# Fitting an antibody to the helices of ATP synthase subunit delta

How does an antibody grip a surface where acidic side chains, which water solvates well, sit among small hydrophobic patches? That is the problem at this largely helical site on ATP synthase subunit delta from Gammaproteobacteria. Every structure here is a model, and every verdict on binding is predicted from its interface, not measured.

Target: MAELTTVARPYAKAAFEHAMAENALSSWSDMIDFAAAVVADKQMKSLLSSPHLTHEQQRDAMLKVCEGKLDAQGQNFIKLLSQNHRLLVLPQIADIFEHLKAEFEKTVDARITSAAELTAEQQDKLKQKLALKLGRQVNIEVKIDADLLGGLVIEAEDMVIDGSVRGKLAKLSETLKV

Starting antibody Fv: VH: EVKLLESGPGLVQPSQTLSLTCTVSGFSLTSYGVSWVRQPPGKGLEWIAAIWYDGGKDYNSALKSRLSINRDTSKSQVFLKMNSLQTEDTAIYFCTRTIKYGGFSYWGPGTMVTVSS VL: DIQMTQSPPSLSASLGDKVTITCQASQDVSAILAWYQQKPGKAPRQLIRYVDYLLLGTPSRFSGSGSGRDFSFSISNVASEDIASYYCLQAFSPWTFGAGTKLEIK

Computed backbone of the complex, before any changes:
Amino acid sequence: MAELTTVARPYAKAAFEHAMAENALSSWSDMIDFAAAVVADKQMKSLLSSPHLTHEQQRDAMLKVCEGKLDAQGQNFIKLLSQNHRLLVLPQIADIFEHLKAEFEKTVDARITSAAELTAEQQDKLKQKLALKLGRQVNIEVKIDADLLGGLVIEAEDMVIDGSVRGKLAKLSETLKV
Amino acid sequence: EVKLLESGPGLVQPSQTLSLTCTVSGFSLTSYGVSWVRQPPGKGLEWIAAIWYDGGKDYNSALKSRLSINRDTSKSQVFLKMNSLQTEDTAIYFCTRTIKYGGFSYWGPGTMVTVSS
Amino acid sequence: DIQMTQSPPSLSASLGDKVTITCQASQDVSAILAWYQQKPGKAPRQLIRYVDYLLLGTPSRFSGSGSGRDFSFSISNVASEDIASYYCLQAFSPWTFGAGTKLEIK
């Protein structure tokens, strides 16, 4: 149980980050949930556990049963899991994905203090990077402070991400000690 | 925190139309579906209708001709209408957050609807 | 529509017993089957997803099994807090609950 969850987590996180970047969390949730139920079937478990079948045969069986339920990226995810012998942890992947999606809905307000003006494109990229780093939806408010040495300071709830030149060097030095 | 709360008229007469509202918080209606499930007194659970994250709808086939489900995503509300009420429609009506293949993960407390002349 | 036949409609058990509830689907549901607990006066709670996957907070004395059309749910070492009604749900093709099983402790 705990070992299966540990193995599943990287795949769930990778799928979540992809789906978040594509604004497709709900459609990916549907695909992963269907695939998780399919591998929970007793006959499918036996097929996926068989030492007499190749990865390709197991992959093809999964894709056949999931026909019409997976888009091209969902099919690629199944292929990746098959290649890495991880099809049987799909129930754990589904559970972790659902948790990550639920946490994403808890929006975070971020204040950004910047040395220079940010274009709308730059703000969107920053919002996307923050959402990815925090695993949460992010609202940003930008203020300009020419007195910064350079870069940005980001404040989100209890967290301060100091991307200023001086702060960044101090944080990097501290992180490398660990 | 995920919450769902049903509201409705309580007592209605036969042949009238039932209007129920589910108000949700802690999640977006564009991220999760919502279903209505009813339970007559002393009896089991019956799924009635769902509206999905993309606005798609599904209805219990036996009730479909009398049902309409809609939502207002900006107000975080889901609405159920049921026409031509009969005494057999007396039940507790629950709304529930629904994942298409994952089932019903969060439930409201339910609202009692009594259909009586 | 997929019919779900759940049995028995009621059970009476002593503390520490093992009880088993069954559900039979009218067609294959691709293991998209869940089990719910409803305590008196409360909304239902999902215990098990995908036939046998215990959700967080579900005690390990609860279990599910089955494939195809035939599914079972068991409680080992029945405790007083297990007094409830239990329902299966197929979520493969717009959802059908079983009729329910009321568990009482003698």
């Amino acid at each position: 149980m705990a070992e299966l969850t540990t193995v599943a987590r990287p795949y769930a996180k990778a799928a979540f980050e992809h789906a978040m970047a594509e604004n497709a969390l709900s459609s990916w949730s549907d695909m992963i949930d269907f695939a998780a139920a399919v591998v929970a079937d007793k006959q499918m478990k036996s097929l996926l556990s068989s030492p007499h079948l190749t990865h390709e045969q197991q992959r093809d069986a999964m894709l056949k049963v999931c026909e019409g339920k997976l888009d091209a990226q969902g099919q690629n995810f199944i292929k990746l899991l098959s290649q890495n012998h991880r099809l049987l942890v799909l129930p754990q992947i589904a559970d972790i994905f659902e948790h990550l999606k639920a946490e994403f809905e808890k929006t975070v307000d971020a204040r950004i203090t910047s040395a220079a003006e940010l274009t709308a494109e730059q703000q969107d990229k920053l919002k996307q990077k923050l959402a990815l780093k925090l695993g949460r939806q992010v609202n940003i408010e930008v203020k300009i402070d020419a007195d910064l040495l350079g870069g940005l300071v980001i404040e989100a709830e209890d967290m301060v991400i100091d991307g200023s030149v001086r702060g960044k060097l101090a944080k990097l030095s501290e992180t490398l000690k660990v | 925190e995920v919450k769902l709360l049903e509201s409705g008229p309580g007592l209605v007469q036969p042949s009238q139309t039932l209007s129920l509202t589910c108000t949700v918080s802690g999640f977006s209606l564009t991220s999760y579906g919502v279903s209505w499930v009813r339970q007559p007194p002393g009896k089991g659970l019956e799924w009635i209708a769902a509206i999905w994250y993309d606005g798609g709808k599904d209805y219990n086939s036996a009730l479909k001709s009398r049902l309409s489900i809609n939502r207002d995503t900006s107000k975080s509300q889901v609405f159920l209408k049921m026409n031509s009420l009969q005494t057999e429609d007396t039940a507790i009506y629950f709304c529930t957050r629904t994942i298409k293949y994952g089932g019903f993960s969060y439930w409201g407390p339910g609202t009692m609807v009594t259909v009586s002349s | 529509d997929i019919q779900m036949t759940q049995s028995p409609p009621s059970l009476s058990a002593s503390l520490g017993d093992k009880v088993t509830i069954t559900c039979q689907a009218s067609q294959d549901v691709s293991a998209i089957l869940a089990w719910y607990q409803q305590k008196p006066g409360k909304a239902p709670r999902q215990l098990i997803r995908y036939v046998d996957y215990l959700l967080l907070g579900t005690p390990s004395r609860f279990s599910g099994s089955g494939s195809g059309r035939d599914f079972s749910f068991s409680i080992s070492n029945v405790a007083s807090e297990d007094i409830a009604s239990y329902y299966c749900l197929q979520a493969f093709s717009p959802w059908t609950f079983g009729a329910g099983t009321k568990l009482e402790i003698k």

Numbering runs sequentially along each chain. Antibody residues are marked heavy or light, and all others belong to the target. Each variant is built on and compared with the reference, the best design so far.

## The CDR3 loops

Heavy Gly102 only grazes Asp33. What does heavy G102A do?

Prediction: The replacement is computed to be favorable and is kept. Alanine also just grazes Asp33, so contacts do not explain the gain; it may stiffen the loop.

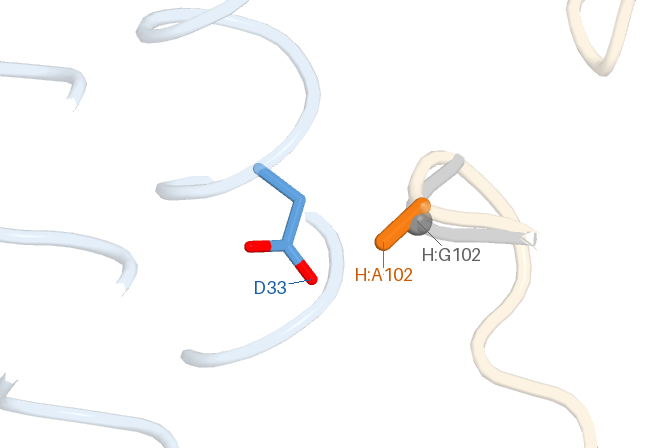
Heavy G102A beside Asp33, with the old side chain gray, the new one orange and target residues blue. In every panel, a dashed line is a polar contact in that particular model; a bond that most other predictions lack is treated as absent in the text.

Heavy Ile99 rests against Glu98, and light Phe92 against Phe34. How does heavy I99R + light F92Y fare?

Prediction: It comes out ahead and becomes the reference. Heavy Arg99 forms salt bridges with Asp33 and Glu98, while light Tyr92 stays on Phe34. Charge pairing plausibly helps, though neither replacement is isolated.

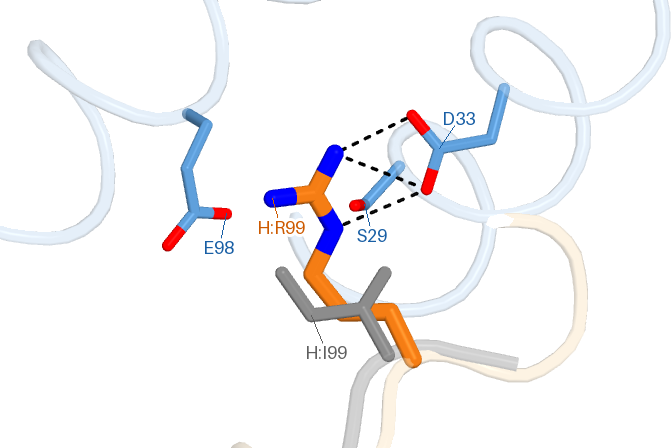
Heavy I99R with Ser29, Asp33 and Glu98.

## Around Phe34 and Pro91

Heavy Tyr101 covers Asp30, Asp33 and Phe34 and hydrogen-bonds to Lys69. Light Ser30 touches Phe34, and light Tyr53 lies against Pro91 and hydrogen-bonds to Asp95. What happens with heavy Y101Q + light S30L + light Y53T?

Prediction: Predicted affinity decreases sharply. Of these partners, the glutamine keeps only Phe34, the leucine merely brushes it, and the threonine has no lasting contact. Lost aromatic coverage may be responsible.

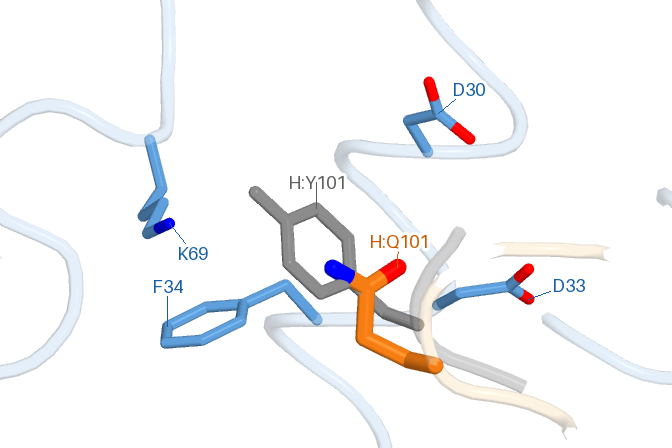
Heavy Y101Q with Asp30, Asp33, Phe34 and Lys69.

In the reference, heavy Tyr32 leans on and hydrogen-bonds to Glu98. Light Tyr50 hydrogen-bonds to Asp33 and contacts Ala36, Ala37, Pro91 and Ala94. Can valines stand in, as heavy Y32V + light Y50V?

Prediction: The pair ranks far worse. Heavy Val32 loses steady contact, and light Val50 reaches only Ala37 and Ala40. Valine cannot supply either hydrogen bond, but the two losses cannot be separated here.

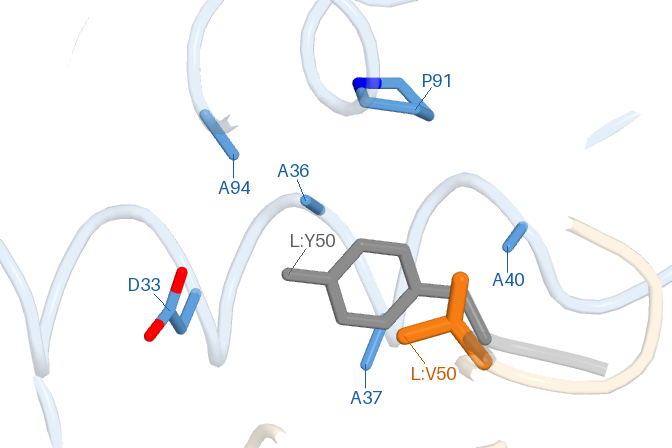
Light Y50V with Asp33, Ala36, Ala37, Ala40, Pro91 and Ala94.

Heavy Gly56 has no steady partner, light Ser30 touches Phe34, and light Asp52 pairs with Lys45. What about heavy G56D + light S30L + light D52S?

Prediction: The ranking is essentially unchanged, and the reference stays. The aspartate finds no partner, the leucine sits on Phe34, and the Lys45 salt bridge disappears. That bridge may be dispensable, unless another change compensates.

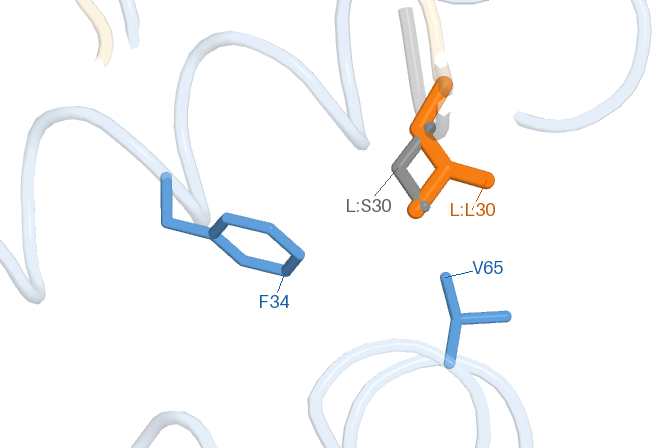
Light S30L with Phe34 and Val65.

Heavy Tyr53 meets Ser26 and Ser27, heavy Tyr101 spans Asp30, Asp33, Phe34 and Lys69, and light Tyr53 meets Pro91 and Asp95. Where does heavy Y53R + heavy Y101N + light Y53W land?

Prediction: It falls far behind. The model cannot place this antibody reliably, so no new contacts or individual causes can be assigned.

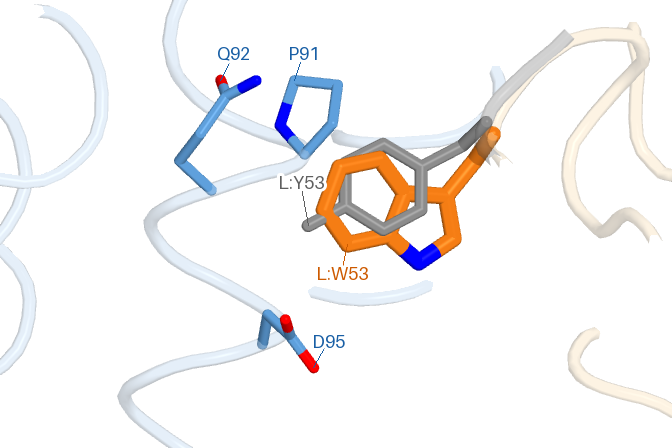
Light Y53W, laid onto the earlier design's pose, with Pro91, Gln92 and Asp95.

Light Ile32 nestles against Phe34 and Ala37, while heavy Phe104 and light Trp95 make no steady target contact. What comes of heavy F104L + light I32L + light W95F?

Prediction: Predicted affinity increases, making this the new reference. Light Leu32 keeps the same partners, and the other two still have none. Better packing, on the target or within the antibody, is possible, but the contacts do not settle it.

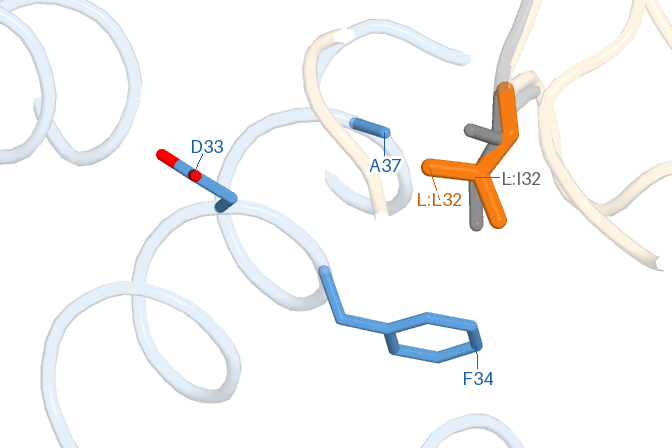
Light I32L with Asp33, Phe34 and Ala37.

## The heavy chain near Ser26 and Glu98

Heavy Tyr53 lies against Ser26. How does heavy Y53K compare?

Prediction: It is computed to be strongly unfavorable. Lysine gains hydrogen bonds to Ser26 and a salt bridge with Asp30, but heavy Ser31 loses its backbone hydrogen bonds to Ser26 and Lys101. The new interactions may not repay that disruption.

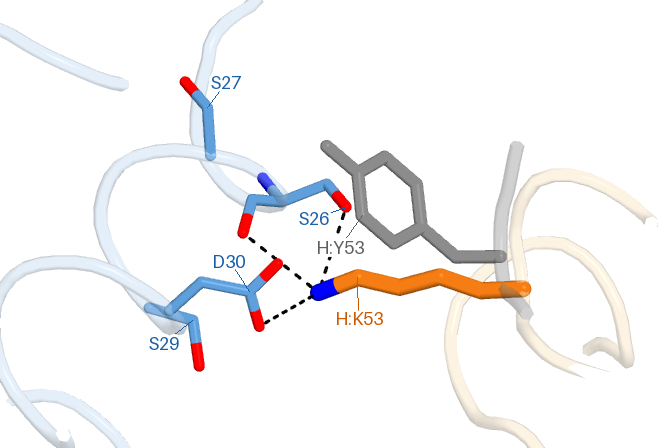
Heavy Y53K with Ser26, Ser27, Ser29 and Asp30.

Heavy Arg99 bridges Asp33 and Glu98. What follows from reversing its charge with heavy R99E?

Prediction: The variant ranks worse. Glutamate hydrogen-bonds to Ser29 but sits near both carboxylates, probably turning attraction into repulsion.

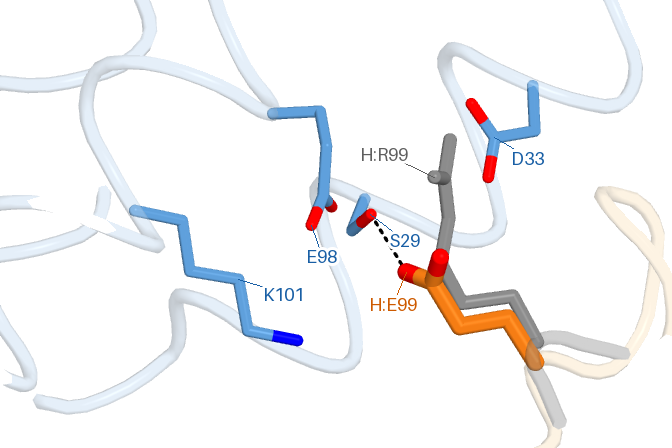
Heavy R99E with Ser29, Asp33, Glu98 and Lys101.

Heavy Tyr32 hydrogen-bonds to Glu98, and heavy Tyr53 touches Ser26. What is the effect of heavy Y32M + heavy Y53F?

Prediction: Predicted affinity decreases. Phenylalanine contacts Ser26 and Ser27. Methionine still touches Glu98 but lacks the hydrogen bond, and heavy Arg97 loses its salt bridge there too. A weaker polar network around Glu98 could account for this.

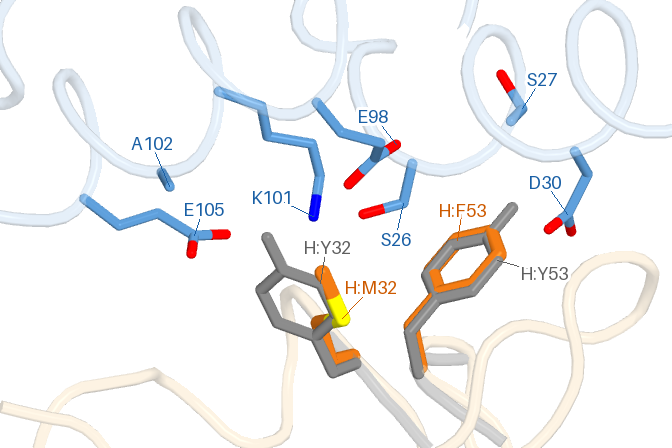
Heavy Y32M + heavy Y53F with Ser26, Ser27, Asp30, Glu98 and Lys101.

Heavy Ser105, light Val29 and light Val51 all lack steady target contacts. Does heavy S105D + light V29I + light V51A matter?

Prediction: It ranks about level and is not adopted. The light replacements remain out of contact. Heavy Asp105 puts negative charge near Glu98, with no evident net cost in this combination.

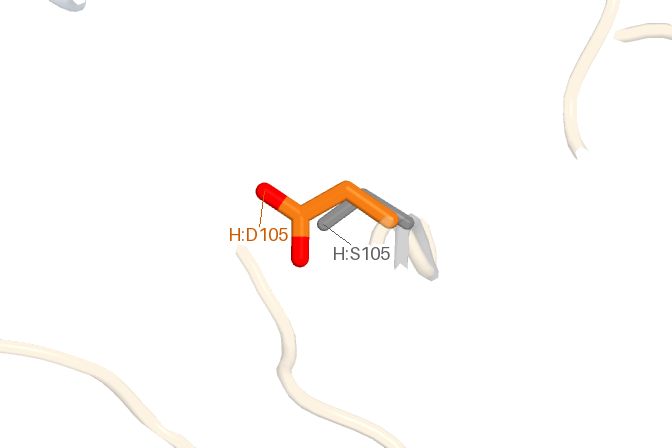
Heavy S105D, with no target residue close enough to be drawn.

The hydroxyl of heavy Tyr32 hydrogen-bonds to Glu98. What if heavy Y32F removes it?

Prediction: The variant comes out far behind. The ring leaves Glu98 and only skims Lys101 and Glu105. Together with the valine and methionine variants, this suggests that engaging Glu98 matters more than simply having a ring.

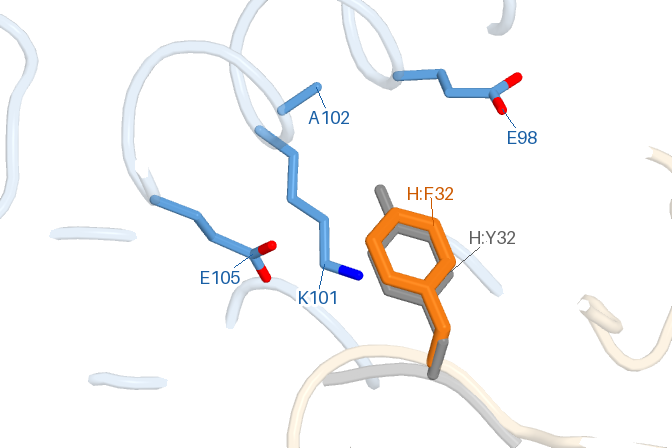
Heavy Y32F with Glu98, Lys101, Ala102 and Glu105.

## Across the heavy and light contact surfaces

Heavy Tyr53 touches Ser26, while heavy Tyr101 covers Asp30, Asp33 and Phe34 and bonds to Lys69. How does heavy Y53F + heavy Y101V rank?

Prediction: It ranks far worse. Phenylalanine touches Ser26 and Ser27, while valine keeps Asp33 and Phe34 but loses Asp30 and Lys69. Every variant replacing heavy Tyr101 drops steeply, suggesting its reach matters, although each carries other replacements.

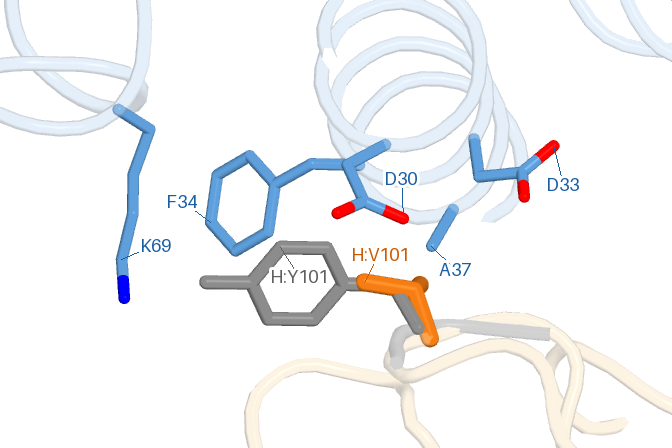
Heavy Y101V with Asp30, Asp33, Phe34, Ala37 and Lys69.

Light Tyr50 spans Asp33, Ala36, Ala37, Pro91 and Ala94, and light Tyr53 spans Pro91, Gln92 and Asp95. What does light Y50P + light Y53N change?

Prediction: The ranking hardly moves, so the reference stands. Both new residues make only glancing contact, but light Arg49 gains a hydrogen bond to the Pro91 backbone and a salt bridge with Asp95, perhaps compensating. The earlier setbacks involving these tyrosines may therefore owe more to the accompanying heavy replacements.

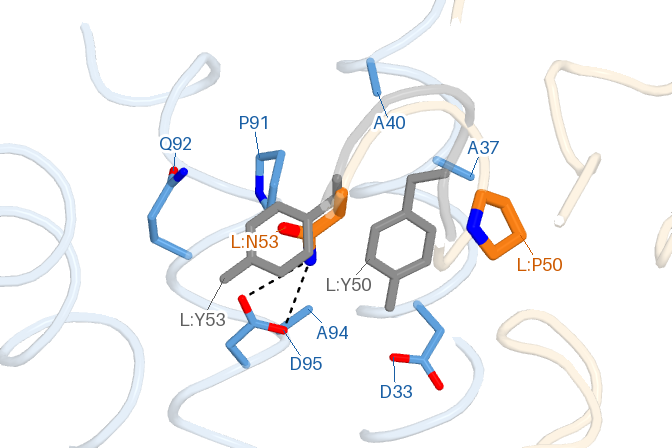
Light Y50P + light Y53N with Asp33, Ala37, Pro91, Ala94 and Asp95.

Heavy Tyr53 rests on Ser26. How does heavy R, introduced alone as heavy Y53R, perform?

Prediction: Predicted affinity decreases steeply. Arginine keeps Ser26 and pairs with Asp30, yet heavy Ser31 loses its backbone bond to Lys101, as with lysine. A long cation here seems to unsettle neighboring contacts.

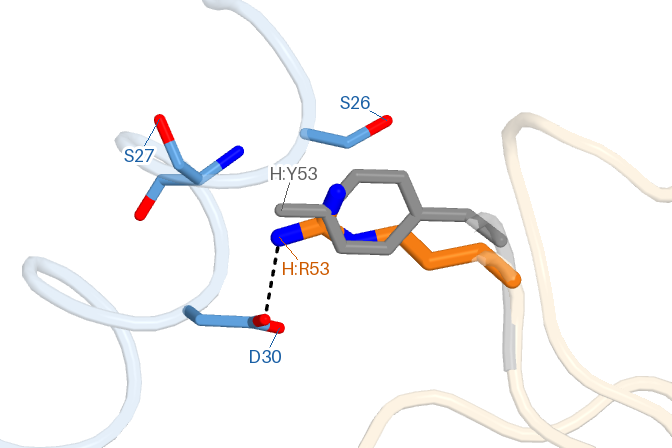
Heavy Y53R with Ser26, Ser27 and Asp30.

Light Ala31 sits against Asp41. What does the larger side chain of light A31I bring?

Prediction: It is computed to be very unfavorable. Isoleucine contacts Ala37 instead, light Leu32 loses Ala37, and heavy Tyr101 loses its bond to Lys69. The branched side chain probably crowds the interface.

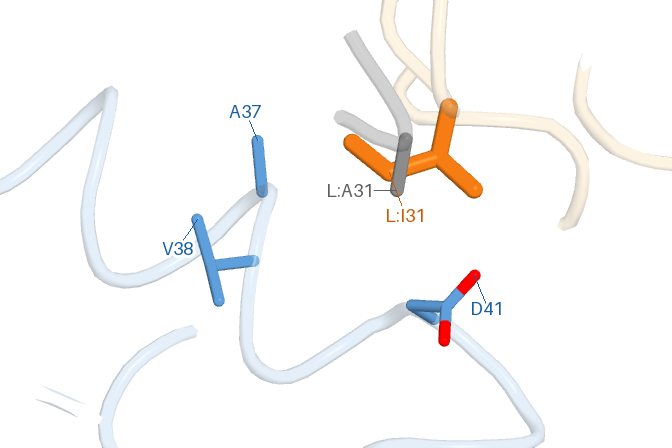
Light A31I with Ala37, Val38 and Asp41.

Heavy Lys100 just brushes Asp30, and light Val51 has no steady partner. What results from heavy K100S + light V51T?

Prediction: The pair comes out behind. Serine still brushes Asp30 and threonine stays out of contact, offering little explanation. Losing positive charge near an acidic surface may contribute.

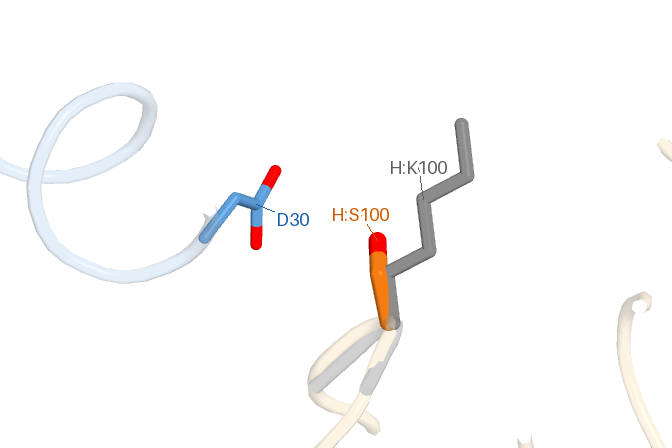
Heavy K100S beside Asp30.

## What the target wants

The best design combines heavy I99R + G102A + F104L with light I32L + F92Y + W95F. It ranks far better than the start, with a confidently modeled interface.

Final design: VH: EVKLLESGPGLVQPSQTLSLTCTVSGFSLTSYGVSWVRQPPGKGLEWIAAIWYDGGKDYNSALKSRLSINRDTSKSQVFLKMNSLQTEDTAIYFCTRTRKYAGLSYWGPGTMVTVSS VL: DIQMTQSPPSLSASLGDKVTITCQASQDVSALLAWYQQKPGKAPRQLIRYVDYLLLGTPSRFSGSGSGRDFSFSISNVASEDIASYYCLQAYSPFTFGAGTKLEIK

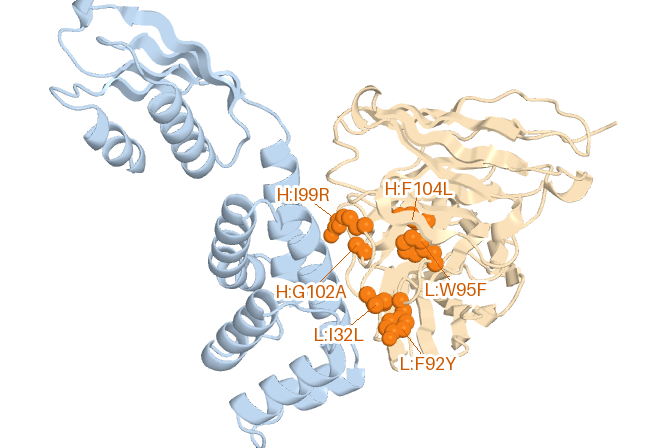
The final complex, with the target pale blue, the antibody pale orange and side chains that differ from the start as orange spheres.

The predictions favor precisely placed partners for the target's carboxylates: arginine at heavy 99 between Asp33 and Glu98, and tyrosine at heavy 32 bonding to Glu98 alongside heavy Arg97. They also favor tyrosine at heavy 53 against Ser26 and, less cleanly established, at heavy 101 reaching from Phe34 to Lys69.

Around Phe34 and Ala37, the preferred design offers light Leu32 and light Tyr92, with a small residue at light 31. Alanine is favored over glycine at heavy 102. Light 50, 52 and 53 appear more tolerant, at least in the combinations tried.

The predictions argue against an acid at heavy 99, removing the hydroxyl at heavy 32, branched bulk at light 31, and lysine or arginine at heavy 53. Even on this acidic surface, a new salt bridge appears useful only when the surrounding interface can accommodate it.